# A minibinder for a Novosphingobium RimJ/RimL family N-acetyltransferase

Target sequence: MAACVAVAAEEELTVDAIHTDRLTLRAFREDDAQDLLGYLHQPGASCFLSMKLDDLPAARAAAIKRSSEPDTYALEHHPSGRVIGEVFGHLEPPDTFSIAWMIHPDFAGQGLAHEAAKAIVDHLFQQRDVRRVYAYVETDNLPSQRLCARLGMRQEGLFKEFISFENDAAGKPIYVDTMQFALLKKEWAAA

Starting binder: MKKSYELQGEHESTNADGEKVITFAFKETIDGKSKAKIAKVTLPADEDFNIDKVDFDNIHTFF

Folding the sequences together gives this model.
């Protein structure tokens, strides 16, 4: 018995960087921990409460975990030199891809989330043979709904009282409605 | 380490191959800390979804 698979836990996953006007989308690395803590210490949307980071040791572990994920991109912001958020997703074979995004609240409202999401969507359709991209968005998350619209995505679903991210003051789960938005490659090509 | 999984919501659909797809929301609790997540499983058309049969070590989750 000698197969050396333990190396995979420390090995950096190779992800081709994607460059935009203000961003480099790249693999996370351990040195991103401080910046990651900056936007996950108090997550800005309820759907990301499960990703909350309490301190730097937790952020370092989260950065290391992200560095081994094939479809998780750090958003390195050129003007500030900081990682200001992420785009992540998952390939559902053979050719459907789910995506999600988040951005540090101090960098919101500058078109950066759209710039990042558009870059990933373009990459998926042009380079990855993806046919369909979709995202889950809660009904109270108006900025993400607007972002889906700017990407040309259509609402395909509404799942009523589908998930609970937090409890009320009495400790009872608060259930929220979840929307599903999608974009086909042929729709993207026609725009 | 204590792990438990509590079903919250589910939605059934059919993929292009005619297989049943269950998209389900659940609460994962590990050592007293809970997180809400979404996952999908594909089942034979005649099989009922049972969260207790899900292999959570080998499933992709959203959120």
């Amino acid at each position: 018995m000698a197969a050396c698979v333990a190396v995979a836990a420390e090995e950096e996953l190779t992800v081709d960087a994607i460059h935009t006007d203000r961003l480099t989308l790249r693999a996370f690395r351990e040195d991103d921990a401080q910046d990651l803590l900056g936007y996950l210490h108090q997550p800005g949307a309820s759907c990301f409460l499960s990703m909350k980071l309490d301190d730097l040791p937790a952020a370092r572990a989260a950065a290391i975990k992200r560095s081994s994920e094939p479809d998780t991109y750090a958003l390195e912001h050129h003007p500030s030199g900081r990682v200001i958020g992420e785009v992540f997703g998952h390939l559902e074979p053979p050719d459907t891809f789910s995506i999600a995004w988040m951005i540090h609240p101090d960098f919101a409202g500058q078109g950066l989330a759209h710039e990042a999401a558009k870059a990933i969507v373009d990459h998926l359709f042009q380079q990855r043979d993806v046919r369909r991209v979709y995202a889950y968005v809660e009904t109270d998350n108006l900025p993400s709904q607007r972002l889906c619209a700017r990407l040309g995505m259509r609402q395909e679903g509404l799942f009523k009282e589908f998930i609970s991210f937090e409890n009320d003051a009495a400790g009872k789960p608060i259930y929220v409605d979840t929307m599903q938005f999608a974009l086909l490659k042929k729709e993207w090509a026609a725009a | 380490m204590k792990k438990s999984y509590e079903l919250q919501g589910e939605h059934e659909s059919t993929n292009a191959d005619g297989e049943k797809v269950i998209t389900f929301a659940f609460k994962e609790t590990i050592d007293g800390k809970s997180k809400a997540k979404i996952a999908k499983v594909t089942l034979p058309a005649d099989e009922d979804f049972n969260i207790d049969k899900v292999d959570f070590d080998n499933i992709h989750t959203f959120f």

The site combines the target's strands (including H90, E92, Y134, Y136 and F159), a loop running through F162, I163, S164 and F165, and helical residues around S50. The 63-residue binder meets it with three strands and a C-terminal tail. All structures and binding outcomes here are computed, not measured. Each variant changes one binder residue in the parent, the best design so far.

## The third strand and the tail

What does K40→E do? The binder's K40 forms a salt bridge with target E92 and a hydrogen bond to Y134. Predicted affinity decreases sharply, and the variant cannot be placed reliably. Reversing the charge probably turns attraction to E92 into repulsion.

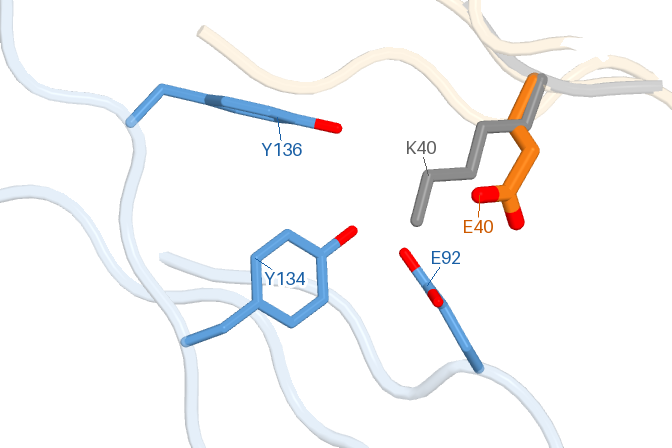
K40→E laid onto the parent's pose near E92, Y134 and Y136, with the old side chain gray, the new one orange and target residues blue. Only one of the repeated predictions is pictured each time, with dashes for its possible hydrogen bonds; a bond that most other predictions lack is treated as absent in the text.

What about F63→M, at a residue resting on target C47, Y136 and F165? The change is predicted to be neutral, so the parent stays. Methionine keeps C47 and F165, loses Y136 and makes a backbone hydrogen bond to target S50. A flexible hydrophobic chain can apparently stand in for the ring.

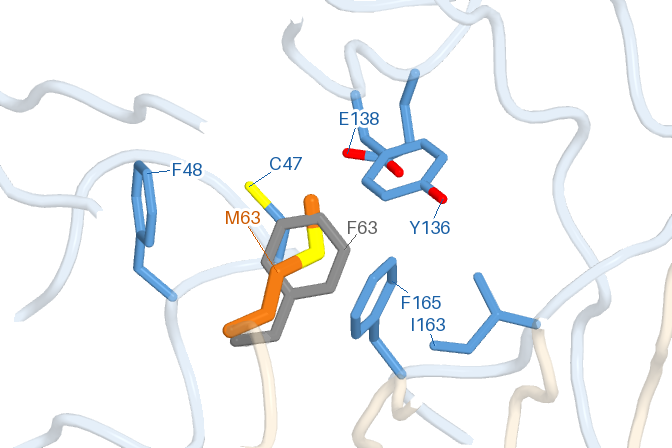
F63→M near target C47, Y136 and F165.

How does K40→F fare, with a ring replacing the partner of target E92 and Y134? It is predicted to be strongly deleterious, and no dependable pose emerges. Phenylalanine can supply neither the salt bridge nor the hydrogen bond, which likely explains the loss.

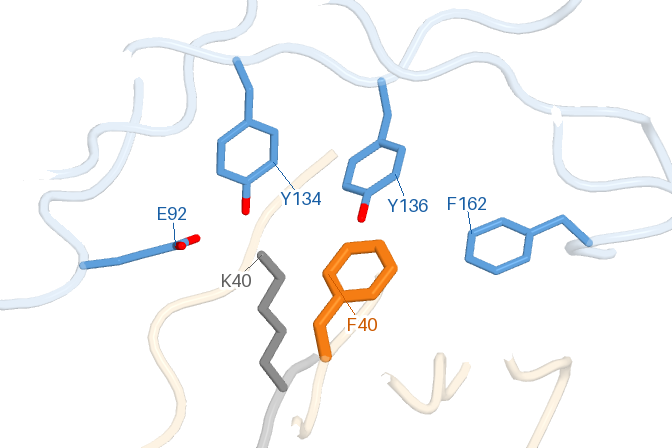
K40→F near target E92 and Y134.

What happens with A36→K, where alanine lies against target I163 and F165? This is expected to hurt badly, leaving the binding mode uncertain. A long, charged chain probably fits poorly where a methyl group meets two hydrophobic residues.

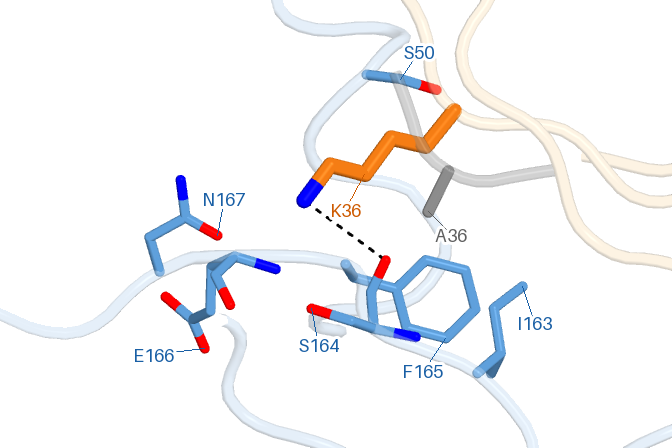
A36→K near target I163, S164 and F165.

And A36→Q, an uncharged replacement against the same target pair? It is predicted to weaken binding, though less than lysine, again without a reliable pose. Charge alone therefore seems not to be the problem, and size or polarity may matter too.

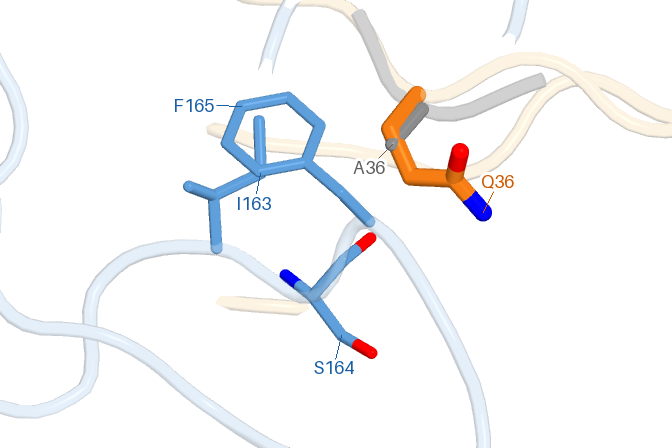
A36→Q near target I163, S164 and F165.

## Across the three strands

What comes of T23→V, on the second strand, where threonine only grazes target Y136 and F162? Predicted affinity increases, and this variant becomes the parent. Valine packs against both rings and also target F159. It keeps threonine's branched shape but trades the hydroxyl for a methyl, which likely suits these aromatic surroundings.

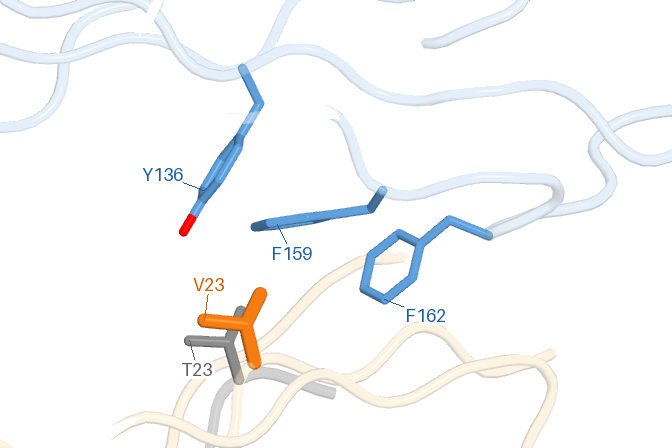
T23→V near target Y136, F159 and F162.

How does A36→F compare with the alanine touching target I163 and F165? It is predicted to weaken binding greatly, with no trustworthy placement. Since charged, polar and hydrophobic replacements all lose, lack of room is the simplest explanation.

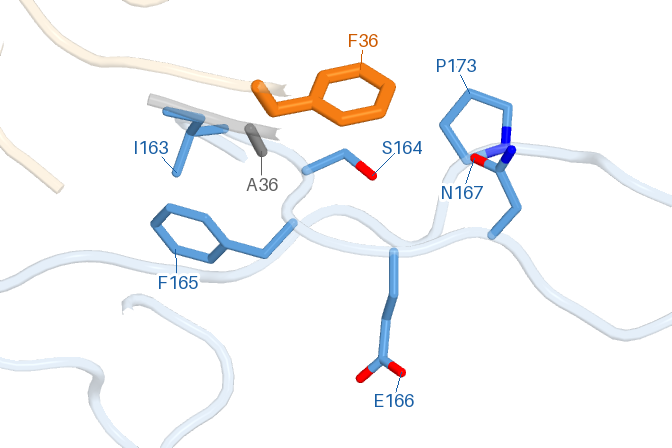
A36→F near target I163, F165 and P173.

What is the effect of E10→M, at a first-strand residue that just brushes target F162? The change is expected to hurt. Methionine makes equally scant contact with F162, so the contacts do not explain the decline.

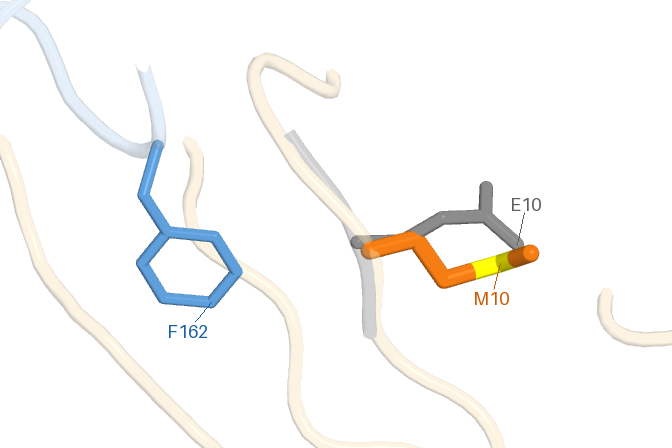
E10→M beside target F162.

Next door, what does H11→V do to a position that leans on target F159? Predicted affinity is essentially unchanged, and histidine stays. Valine touches both F159 and F162 on the target, but the binder's V23 loses contact with target Y136. The gain and loss may cancel.

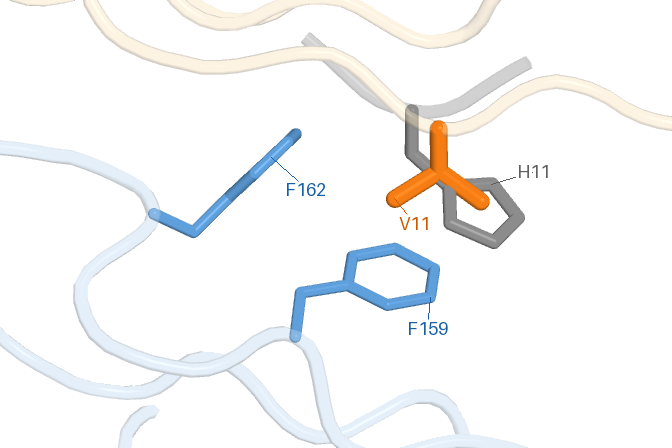
H11→V near target F159 and F162.

## The tail and the sheet

What follows from F63→K? In this parent, F63 contacts target C47, F48, Y136 and F165. The change is predicted to be strongly deleterious. Lysine leaves all four for target M51 and F88, and the binder's Q8 stops packing on target S164. Given that methionine is tolerated, the likely trouble is a charge among hydrophobic neighbours.

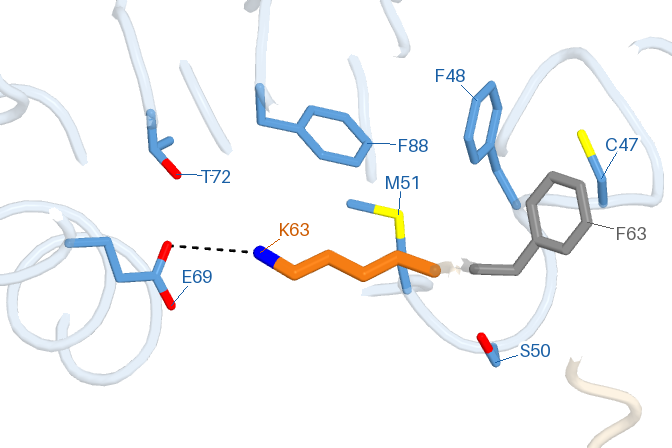
F63→K near target C47, F48, M51 and F88.

How does H60→R turn out, where the tail's histidine rests on target H90? Predicted affinity decreases. Arginine still packs on H90 and even adds a hydrogen bond to it, so the contacts offer no clear cause.

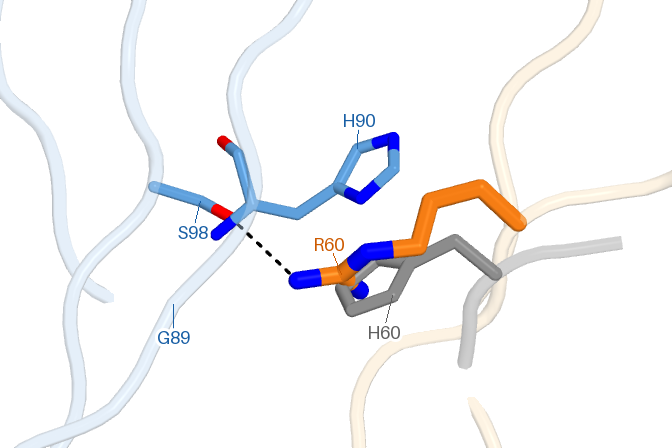
H60→R near target H90 and S98.

What about F24→L, at a second-strand residue that hardly reaches target F162? It is expected to hurt severely, and the complex cannot be modelled with confidence. So slight a contact cannot readily account for this. The ring may instead support the binder's own fold.

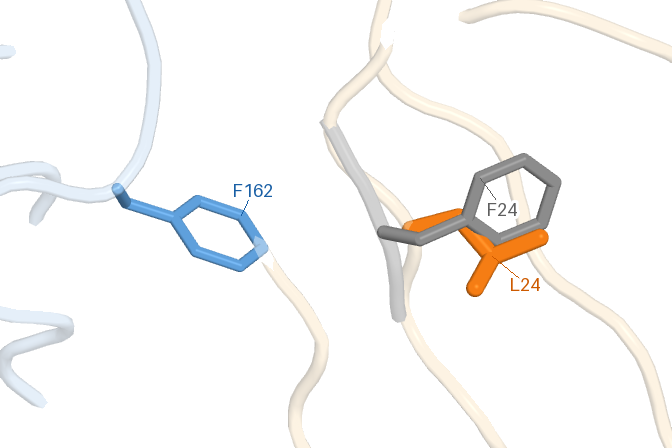
F24→L beside target F162.

What does K40→F do with V23 now present? The parent's lysine still pairs with target E92 and Y134. Predicted affinity again decreases steeply, with no reliable pose. The added packing at position 23 apparently cannot make up for those polar bonds.

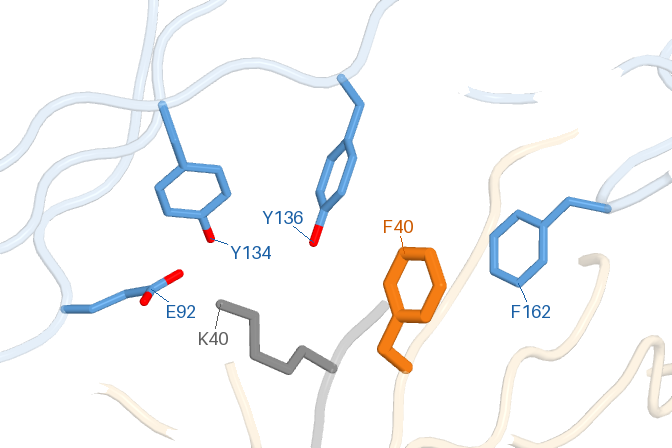
K40→F laid onto the parent's pose near target E92 and Y134.

## Around the target's Y136 and F162

What happens with I38→K, where third-strand isoleucine sits against target Y136, F162 and I163? The change is predicted to be beneficial and joins V23 in the new parent. Lysine keeps all three contacts, reaches target T178 and forms a salt bridge with target E138. Its hydrocarbon stem probably does isoleucine's job while its charged tip finds an acidic partner. The binder's F63 also shifts, leaving target C47 and F165 for M51 and F88.

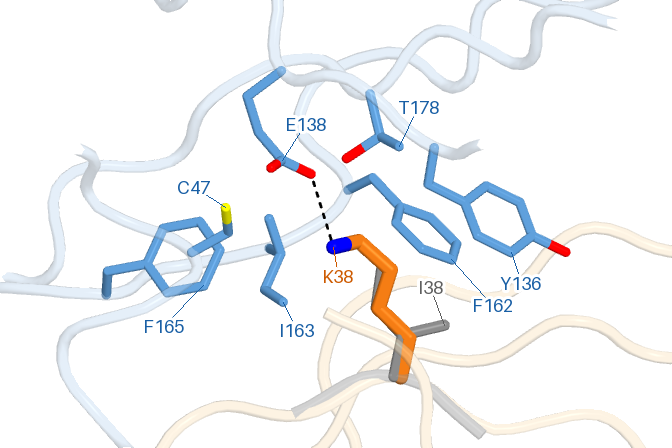
I38→K near target Y136, E138, F162, I163 and T178.

How does H11→L fare in place of the histidine on target F159? It is predicted to weaken binding. Leucine touches target F159 and F162, as valine does, and the binder's Q8 gains a contact with target I163. These contacts do not explain why leucine loses where valine, in an earlier parent, is neutral.

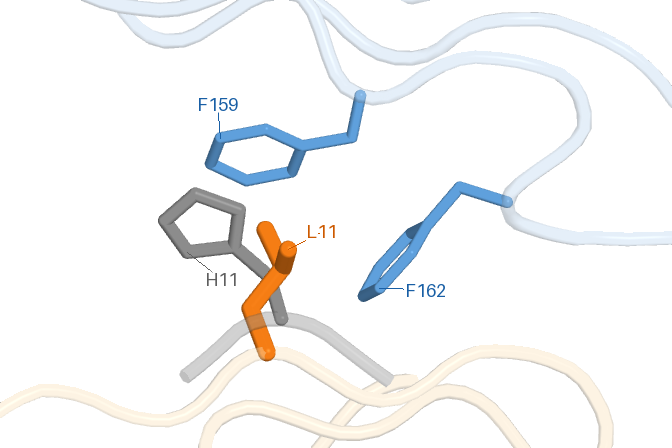
H11→L near target F159 and F162.

What is the result of A25→L, where second-strand alanine meets target F162 and I163? This is predicted to be highly deleterious, and the pose becomes uncertain. As at position 36, the binder probably lies too close to the target's loop to accommodate a larger side chain.

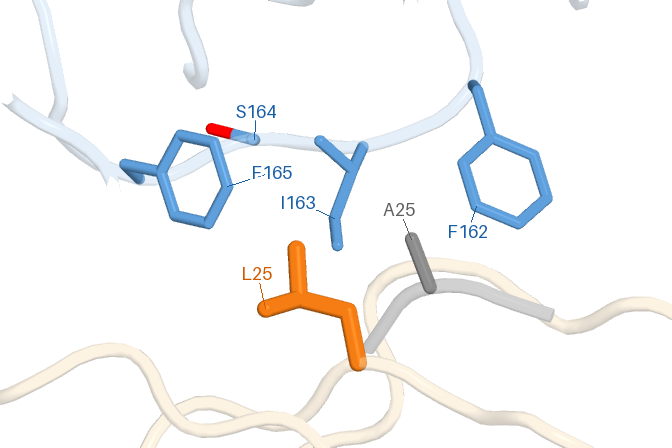
A25→L near target F162, I163 and F165.

What does F62→Y do to the tail ring that contacts target S98, Y134 and Y136? It is predicted to strengthen binding and is kept. Tyrosine retains S98 and Y136, exchanges Y134 for H90 and hydrogen-bonds to target E92. The likely advantage is a hydroxyl that reaches an acidic partner while the ring stays packed.

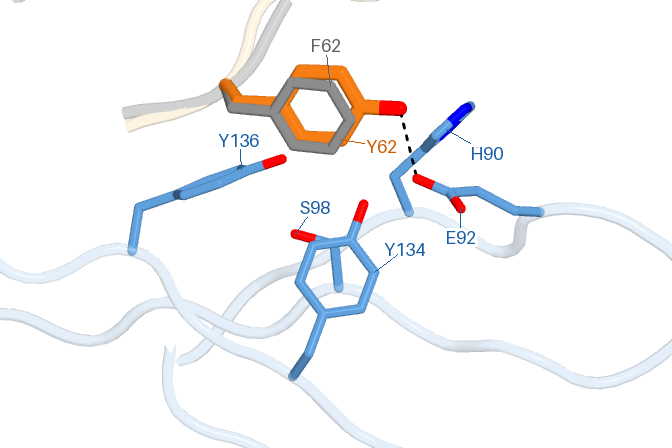
F62→Y near target H90, E92, S98, Y134 and Y136.

## What the target wants

The best design combines T23→V, I38→K and F62→Y. Its interface is modelled with confidence, and its predicted affinity is far higher than that of the starting binder.

Final binder: MKKSYELQGEHESTNADGEKVIVFAFKETIDGKSKAKKAKVTLPADEDFNIDKVDFDNIHTYF

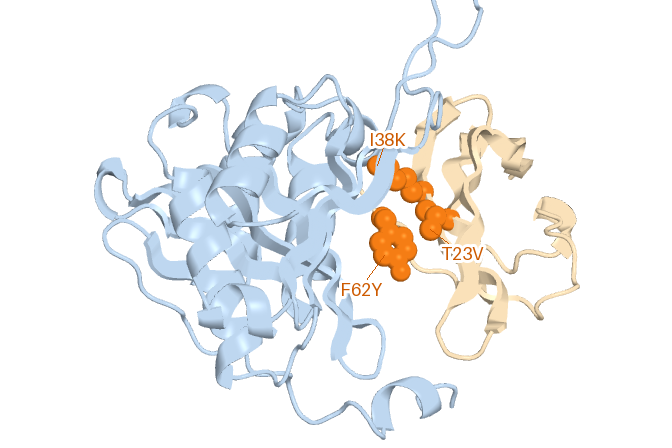
The final complex, with the target pale blue, the binder pale orange and side chains that differ from the start as orange spheres.

The predictions favor a close, mostly hydrophobic fit against the target's loop. That means alanine at binder positions 25 and 36, and valine at 23 among target Y136, F159 and F162. The first strand adds hydrogen bonds, from binder Q8 to the backbone of target S164 and between the backbones of binder G9 and target F162, though neither binder residue is varied.

They also favor partners for the target's two glutamates: lysine at binder position 38 for E138, and lysine at 40 with tyrosine at 62 for E92. Position 63 suits a large hydrophobic residue, either phenylalanine or, in the starting design, methionine. Position 11 accepts histidine or valine.

The changes to avoid, by these predictions, are added bulk at 25 or 36, loss of the lysine at 40 and lysine at 63. Binder E10, F24 and H60 are best retained and leucine at 11 avoided, although the contacts do not show why.